Scientist: The target is a right-handed parallel beta-helix repeat-containing protein from Cytobacillus horneckiae, or possibly one domain of it.

Its sequence is: MKILYNTFEGCTYRAIRVFKFRDVLIEGNTFKDCFGSIYVGASSNDSKAGDTILINNNKFDGATGNVSPISINGVTGALTKNVKVINNTFKNLSHVSGGAIYLNFSTSIFVSYNHFFDISRALWVQNSENVTFESNKTDVTSLELVYAHFTKNFNCIGNTVKEAKKIGINLD

The starting design, a 70-residue minibinder, is: MEKKILEIKDAEELPDGSYLIRIIFDKKDFFVPLFAKSKPKPGSKVKATIKYLGKNLRGEPIYFFTAEEL

Predicted starting complex, target first:
């Protein structure tokens, strides 16, 4: 499935909602002041989750609520896997307490080569494993750069932040 | 890594005073931060460094760009 070079502005619900699909490419899109931009979901009823998702070269500007622009979710017993969030620009998200990118019940995750401007936190990850946060650039955060909770094998490599107003990296 | 001179299609200001430019490479649009003294005009040129990051499962190339003023 490919979602390419669209503009989503002022969406009052998730602009893109993907459930249990494989081989999803979301590239070159602009999301401006949406309630939520990208939601990836899983089903506990059949224990099926997403597999192989690339979110590349998108622009996320603001949010109308306290909802992360990218939310990737598996379930107990069915982890969403092979997720790459690469080469995206996030801005004007300092009010979103869940951060720019939220990950839950996921594995084999790469968040790399992203640029964050005026955000709360770049990454909130929980109940996940094999996560790499690498080569990302951030100007300022109102919270920590990364919050990781109940997460195994987390690698945070080669990132820069100009000013984190709280803890830089929080492993809980 | 490869270096090319690319045309800026548009630009917008980022919160840190830099600019997010739109360039075209391999028939696709890319959004790239650029540190510049003033907002680039559409049609102006930028020096882009292109890093090939491999292929996705469909065999499509993944590129990362950095940009600097000429």

What is the site like?

Colleague: It spans neighbouring strands and their adjoining loops, with a mix of charged, polar and hydrophobic side chains. The starting design has no reliably predicted position on the target. All the structures and binding outcomes here come from computation, not from experiment.

Scientist: With that design as the baseline, take D29K in the binder's third strand, where the aspartate has no assignable contacts. How does it alter predicted recognition of the target?

Colleague: Recognition is predicted to be about unchanged. Reversing the charge leaves the binding arrangement uncertain, so the baseline stays.

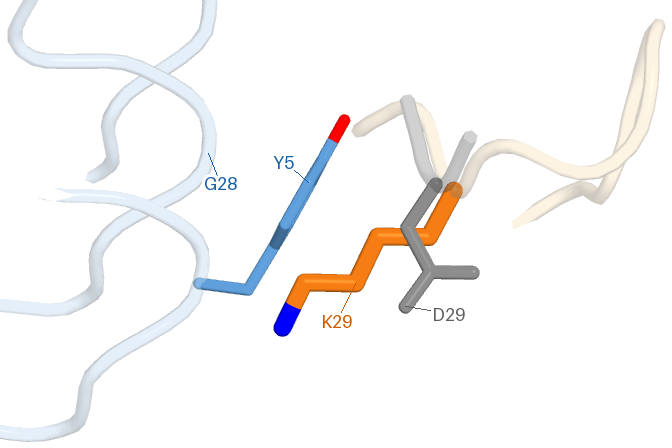
Binder mutation D29K near target Y5 and G28, with the old side chain gray, the new one orange and target residues blue. The close-ups each come from a single predicted structure, whose polar contacts are dashed; the text counts only contacts that most of the models share.

Scientist: K51, in the binder's fourth strand, has no known partner either. Does K51D compromise recognition?

Colleague: No, modelled recognition is essentially unaffected. This charge reversal also fails to settle the binder in place, and we keep the lysine.

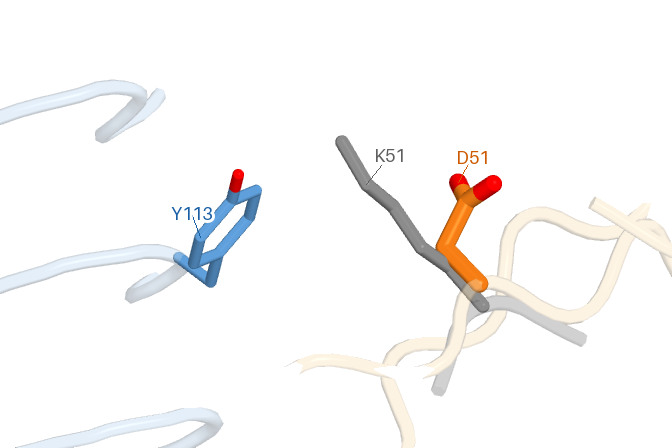
Binder mutation K51D with target Y113.

Scientist: Does L14M, at a first-strand leucine whose contacts are also unknown, reduce the binder's affinity?

Colleague: Yes, predicted affinity decreases, so L14 stays. Methionine is more flexible than leucine, but with neither design dependably placed, no contact explains the drop.

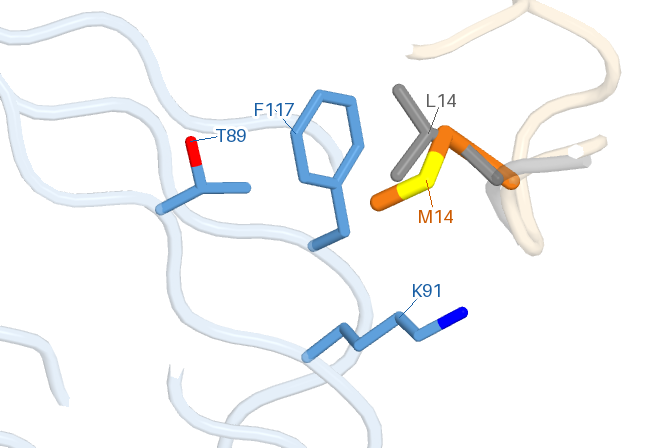
Binder mutation L14M with target T89, K91 and F117.

Scientist: E12Y and E60W together replace two so far unplaced glutamates, in the first and fifth strands. Is the pair expected to enhance or reduce affinity?

Colleague: It is expected to reduce it, and is dropped. Trading two negative charges for large aromatics yields no clear complex, and either mutation could be responsible.

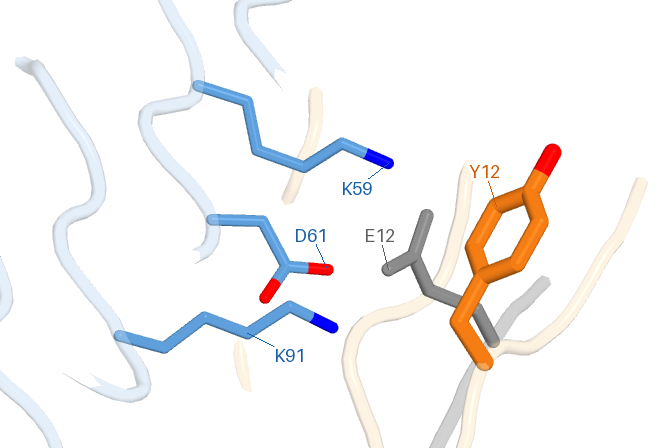
Binder mutation E12Y with target K59, D61 and K91.

Scientist: F31R and Y63L remove aromatics from the third and fifth strands, neither with established contacts. What happens to recognition?

Colleague: It is predicted to stay about the same, and the baseline stands. The binder remains unplaced, so this says little about what either ring could do in a defined interface.

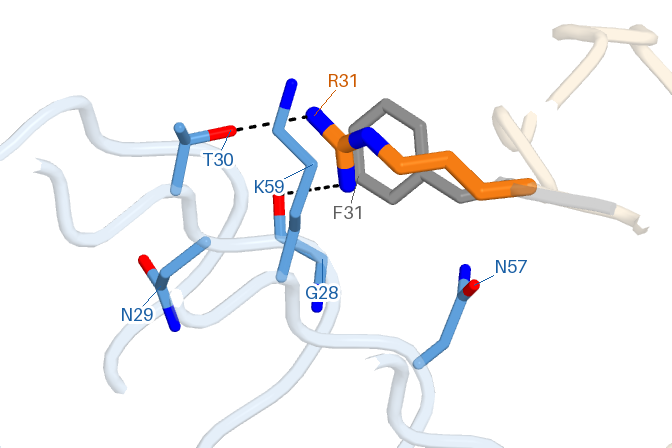
Binder mutation F31R with target G28, N29, T30, N57 and K59.

Scientist: Back at K51, still without a known partner, does K51E compromise recognition?

Colleague: Yes, in the model it does, so K51 remains. Glutamate is only one carbon longer than the aspartate that made little difference, and the uncertain structures cannot explain the gap.

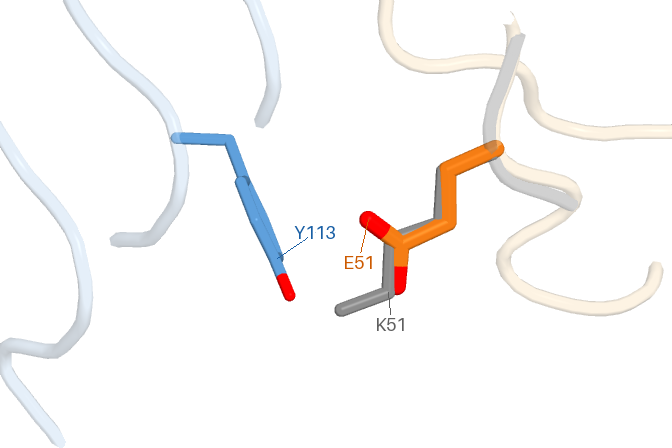
Binder mutation K51E with target Y113.

Scientist: F30Y and F64H change two phenylalanines with no defined contacts, in the third and fifth strands. Do they reduce affinity?

Colleague: No, predicted affinity rises greatly, and this variant becomes the baseline. The binder now has a well-defined position. Its H64 hydrogen-bonds to target N87 and rests against Y113, while its Y30 only grazes target N57. Histidine keeps a flat ring and adds polar nitrogens, which plausibly suits an amide next to a tyrosine. The mutations come together, though, so neither gets sole credit.

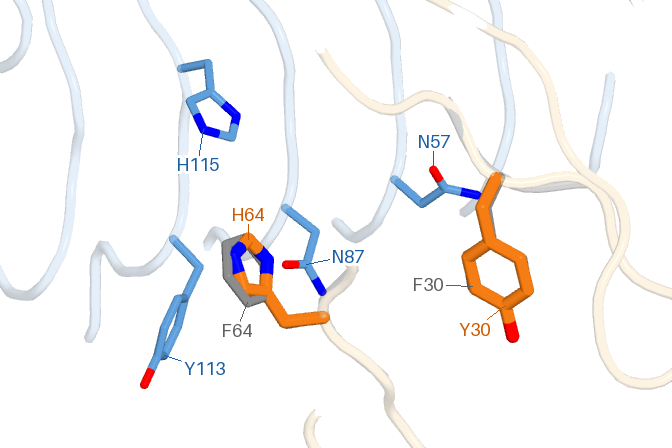
Binder mutations F64H and F30Y with target N57, N87, Y113 and H115.

Scientist: In this baseline, binder E12 forms salt bridges with target K59 and K91, though it also lies near the negative D61. Is E12I expected to enhance or reduce affinity?

Colleague: It is expected to reduce it sharply, and the binder loses its defined position. Isoleucine cannot pair with either lysine, and those attractions probably outweigh any repulsion from D61. We keep E12.

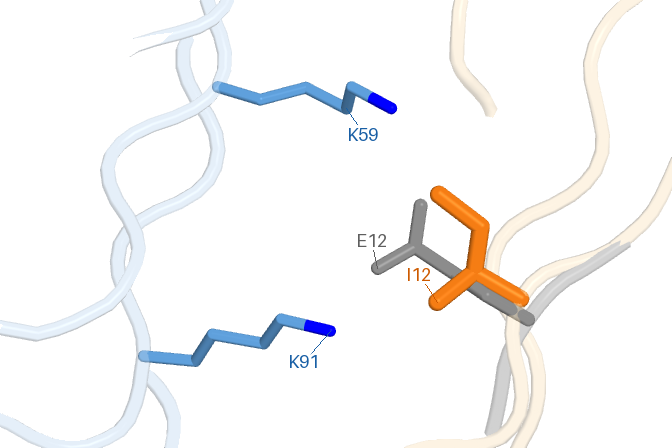
Binder mutation E12I, overlaid on the baseline's pose, with target K59 and K91.

Scientist: Binder L14 lies against target F117. Binder R58, in a loop, forms a salt bridge with target D23 and leans on K2 despite their shared charge. How do L14F and R58S together alter recognition?

Colleague: Predicted recognition becomes far worse, so neither is kept. F14 reaches target T89 and K91 as well as F117, and binder Y30 moves against N57. But S58 has no salt bridge and scarcely reaches K2. Binder P15 also loses target K91 and D118, and binder F31 loses K59. The missing charge pair may be the cost, or the bulkier ring may displace its neighbours, or both.

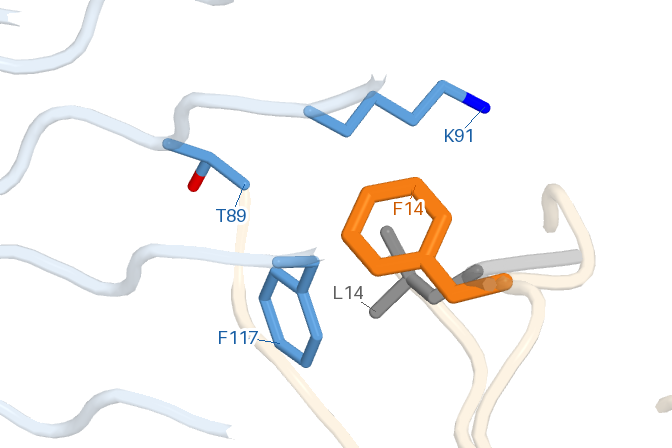
Binder mutation L14F with target T89, K91 and F117.

Scientist: Binder F31 sits against target G28, N57 and K59, and its backbone hydrogen-bonds to N57. Does F31K compromise recognition?

Colleague: Yes, severely in the prediction, with no dependable placement left, so F31 stays. A ring can cover the small surface at a glycine and lie along a lysine's carbon chain. A lysine here likely fits less well and brings positive charge near K59. The earlier F31R variant may have shown no such penalty because its baseline had no defined interface to lose.

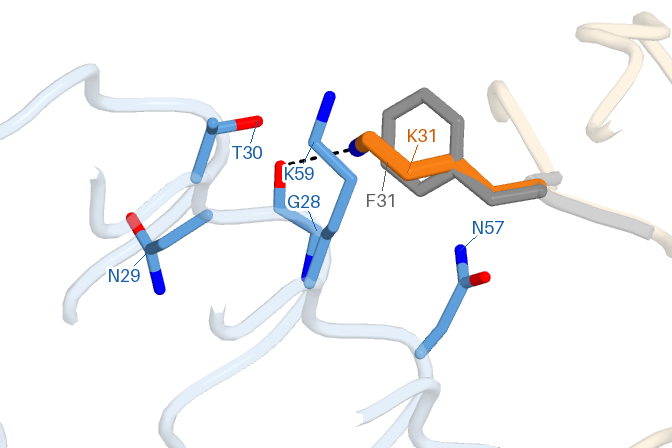
Binder mutation F31K with target G28, N29, T30, N57 and K59.

Scientist: The binder's loop residue L57 contacts target D23 and T52, and its H64 engages N87 and Y113. Does combining L57P with H64E reduce affinity?

Colleague: Yes, computed affinity falls, and the baseline holds. P57 keeps only a faint contact with T52. E64 still lies against Y113 but lacks the hydrogen bond to N87. Both losses could matter, and proline may also constrain the loop.

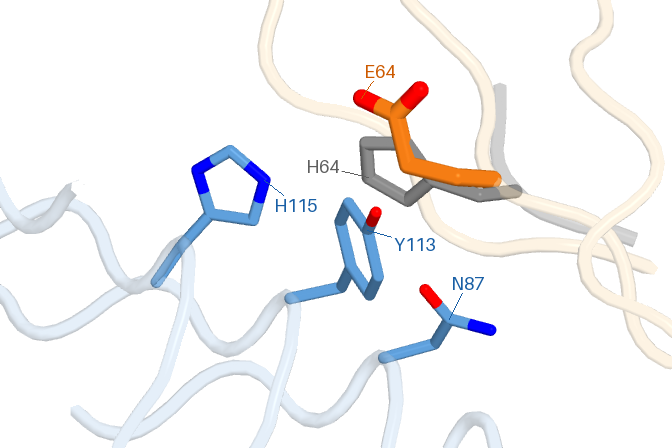
Binder mutation H64E with target N87, Y113 and H115.

Scientist: F35, in the binder's third strand, makes no consistent contact with the target. Is F35K expected to enhance or reduce affinity?

Colleague: It is expected to enhance it, and K35 joins the baseline. The lysine has no consistent partner in this variant either, so contacts do not account for the gain. An indirect effect on the binder's own strand is possible.

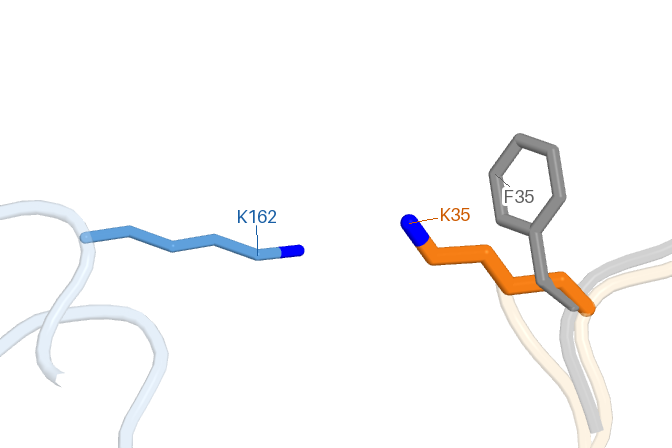
Binder mutation F35K with target K162.

Scientist: Binder D16, in a loop, touches target F117 and sits near the like-charged D139. Binder A48, in the fourth strand, has no lasting target contact. How do D16R and A48V alter recognition?

Colleague: Predicted recognition improves, and both are carried forward. R16 forms salt bridges with target D118 and D139 and lies along D139 and V140. Target K91 now touches binder L14 in place of P15. Turning repulsion into attraction is an appealing explanation. However, V48, though still without a lasting target contact, might help by favoring a strand, and no variant separates the two.

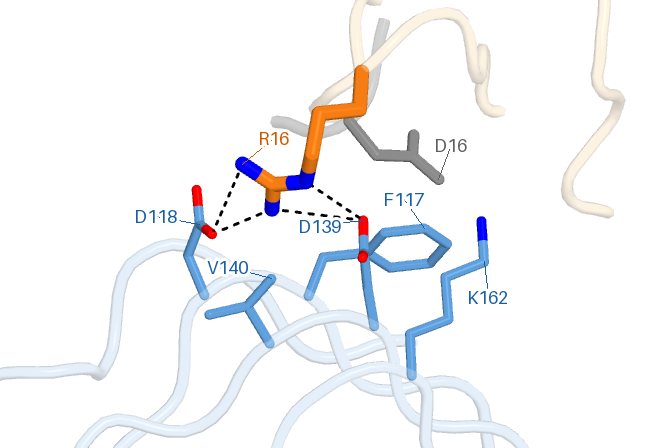
Binder mutation D16R with target F117, D118, D139, V140 and K162.

Scientist: Binder E12 still bridges target K59 and K91, while Y30 just brushes N57. Do E12D and Y30D together compromise recognition?

Colleague: Yes, modelled recognition suffers heavily, the placement becomes uncertain, and both are rejected. Aspartate preserves the charge at position 12 but may be too short to reach both lysines. Losing the ring at position 30 could instead unsettle the third strand, so this does not prove that length matters.

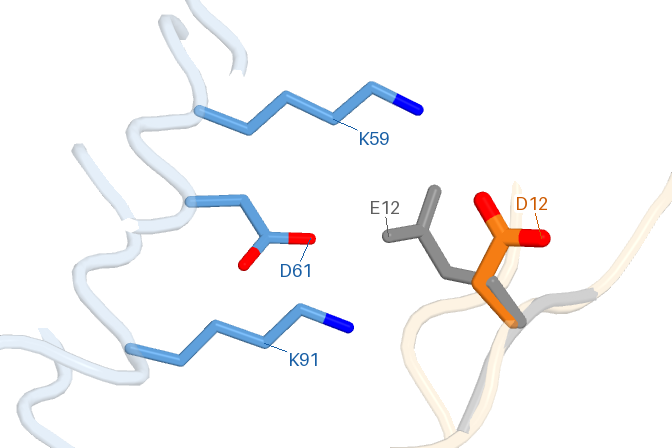
Binder mutation E12D, overlaid on the baseline's pose, with target K59, D61 and K91.

Scientist: L20, in the binder's second strand, contacts target K59 and T89, while F31 covers G28, N57 and K59. Do L20H and F31A reduce affinity?

Colleague: Yes, predicted affinity drops steeply and no clear complex survives, so the baseline stays. Both mutations strip hydrophobic contact from around K59. That fits the F31K result, though the share due to L20H is unknown.

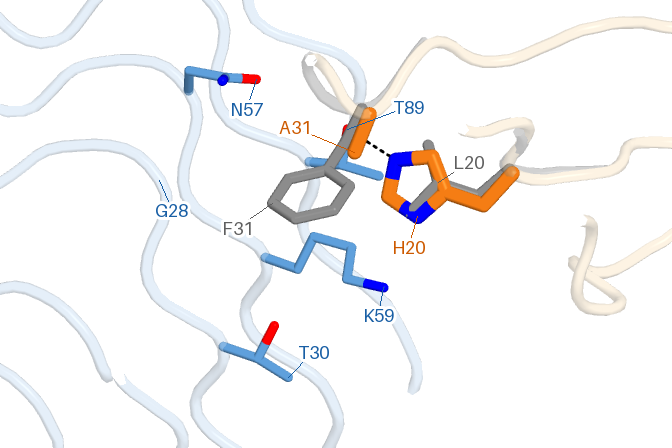
Binder mutations F31A and L20H with target G28, T30, N57, K59 and T89.

Scientist: Which design comes out best overall?

Colleague: The one carrying D16R, F30Y, F35K, A48V and F64H. It is predicted to bind far better than the start, with a confidently modelled interface.

Its sequence is: MEKKILEIKDAEELPRGSYLIRIIFDKKDYFVPLKAKSKPKPGSKVKVTIKYLGKNLRGEPIYHFTAEEL

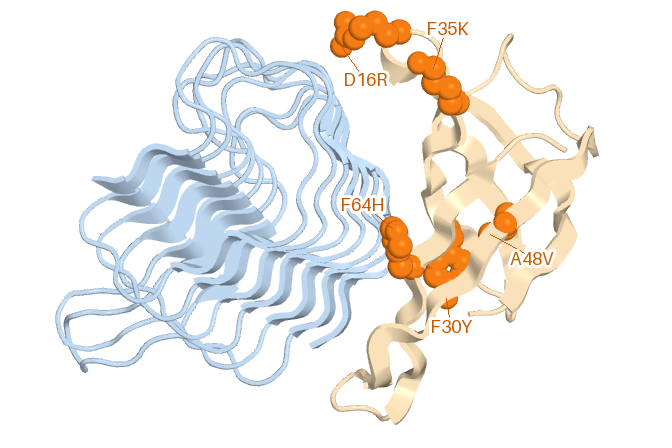
The whole final complex, with the target pale blue, the binder pale orange and side chains that differ from the start as orange spheres.

Scientist: So what does this target want from a binder?

Colleague: The predictions most clearly favor a glutamate at binder position 12, between target K59 and K91, and a phenylalanine at 31, over G28, N57 and K59. Single substitutions at either undo the modelled complex.

With support only from paired mutations, they favor histidine at 64 for target N87 and Y113, alongside tyrosine at 30, and arginines at 16 for D118 and D139 and at 58 for D23. Leucines at 14, 20 and 57 supply packing around target F117, T89 and T52, respectively. Lysine at 35 is favored for unclear reasons, even though it ends up near the target's positive K162.

The predictions argue against removing the charge at 12 or putting lysine at 31. More tentatively, they disfavor shortening 12, 31 or 58, enlarging 14, making 20 polar, putting proline at 57, or placing an acid at 16, 30 or 64.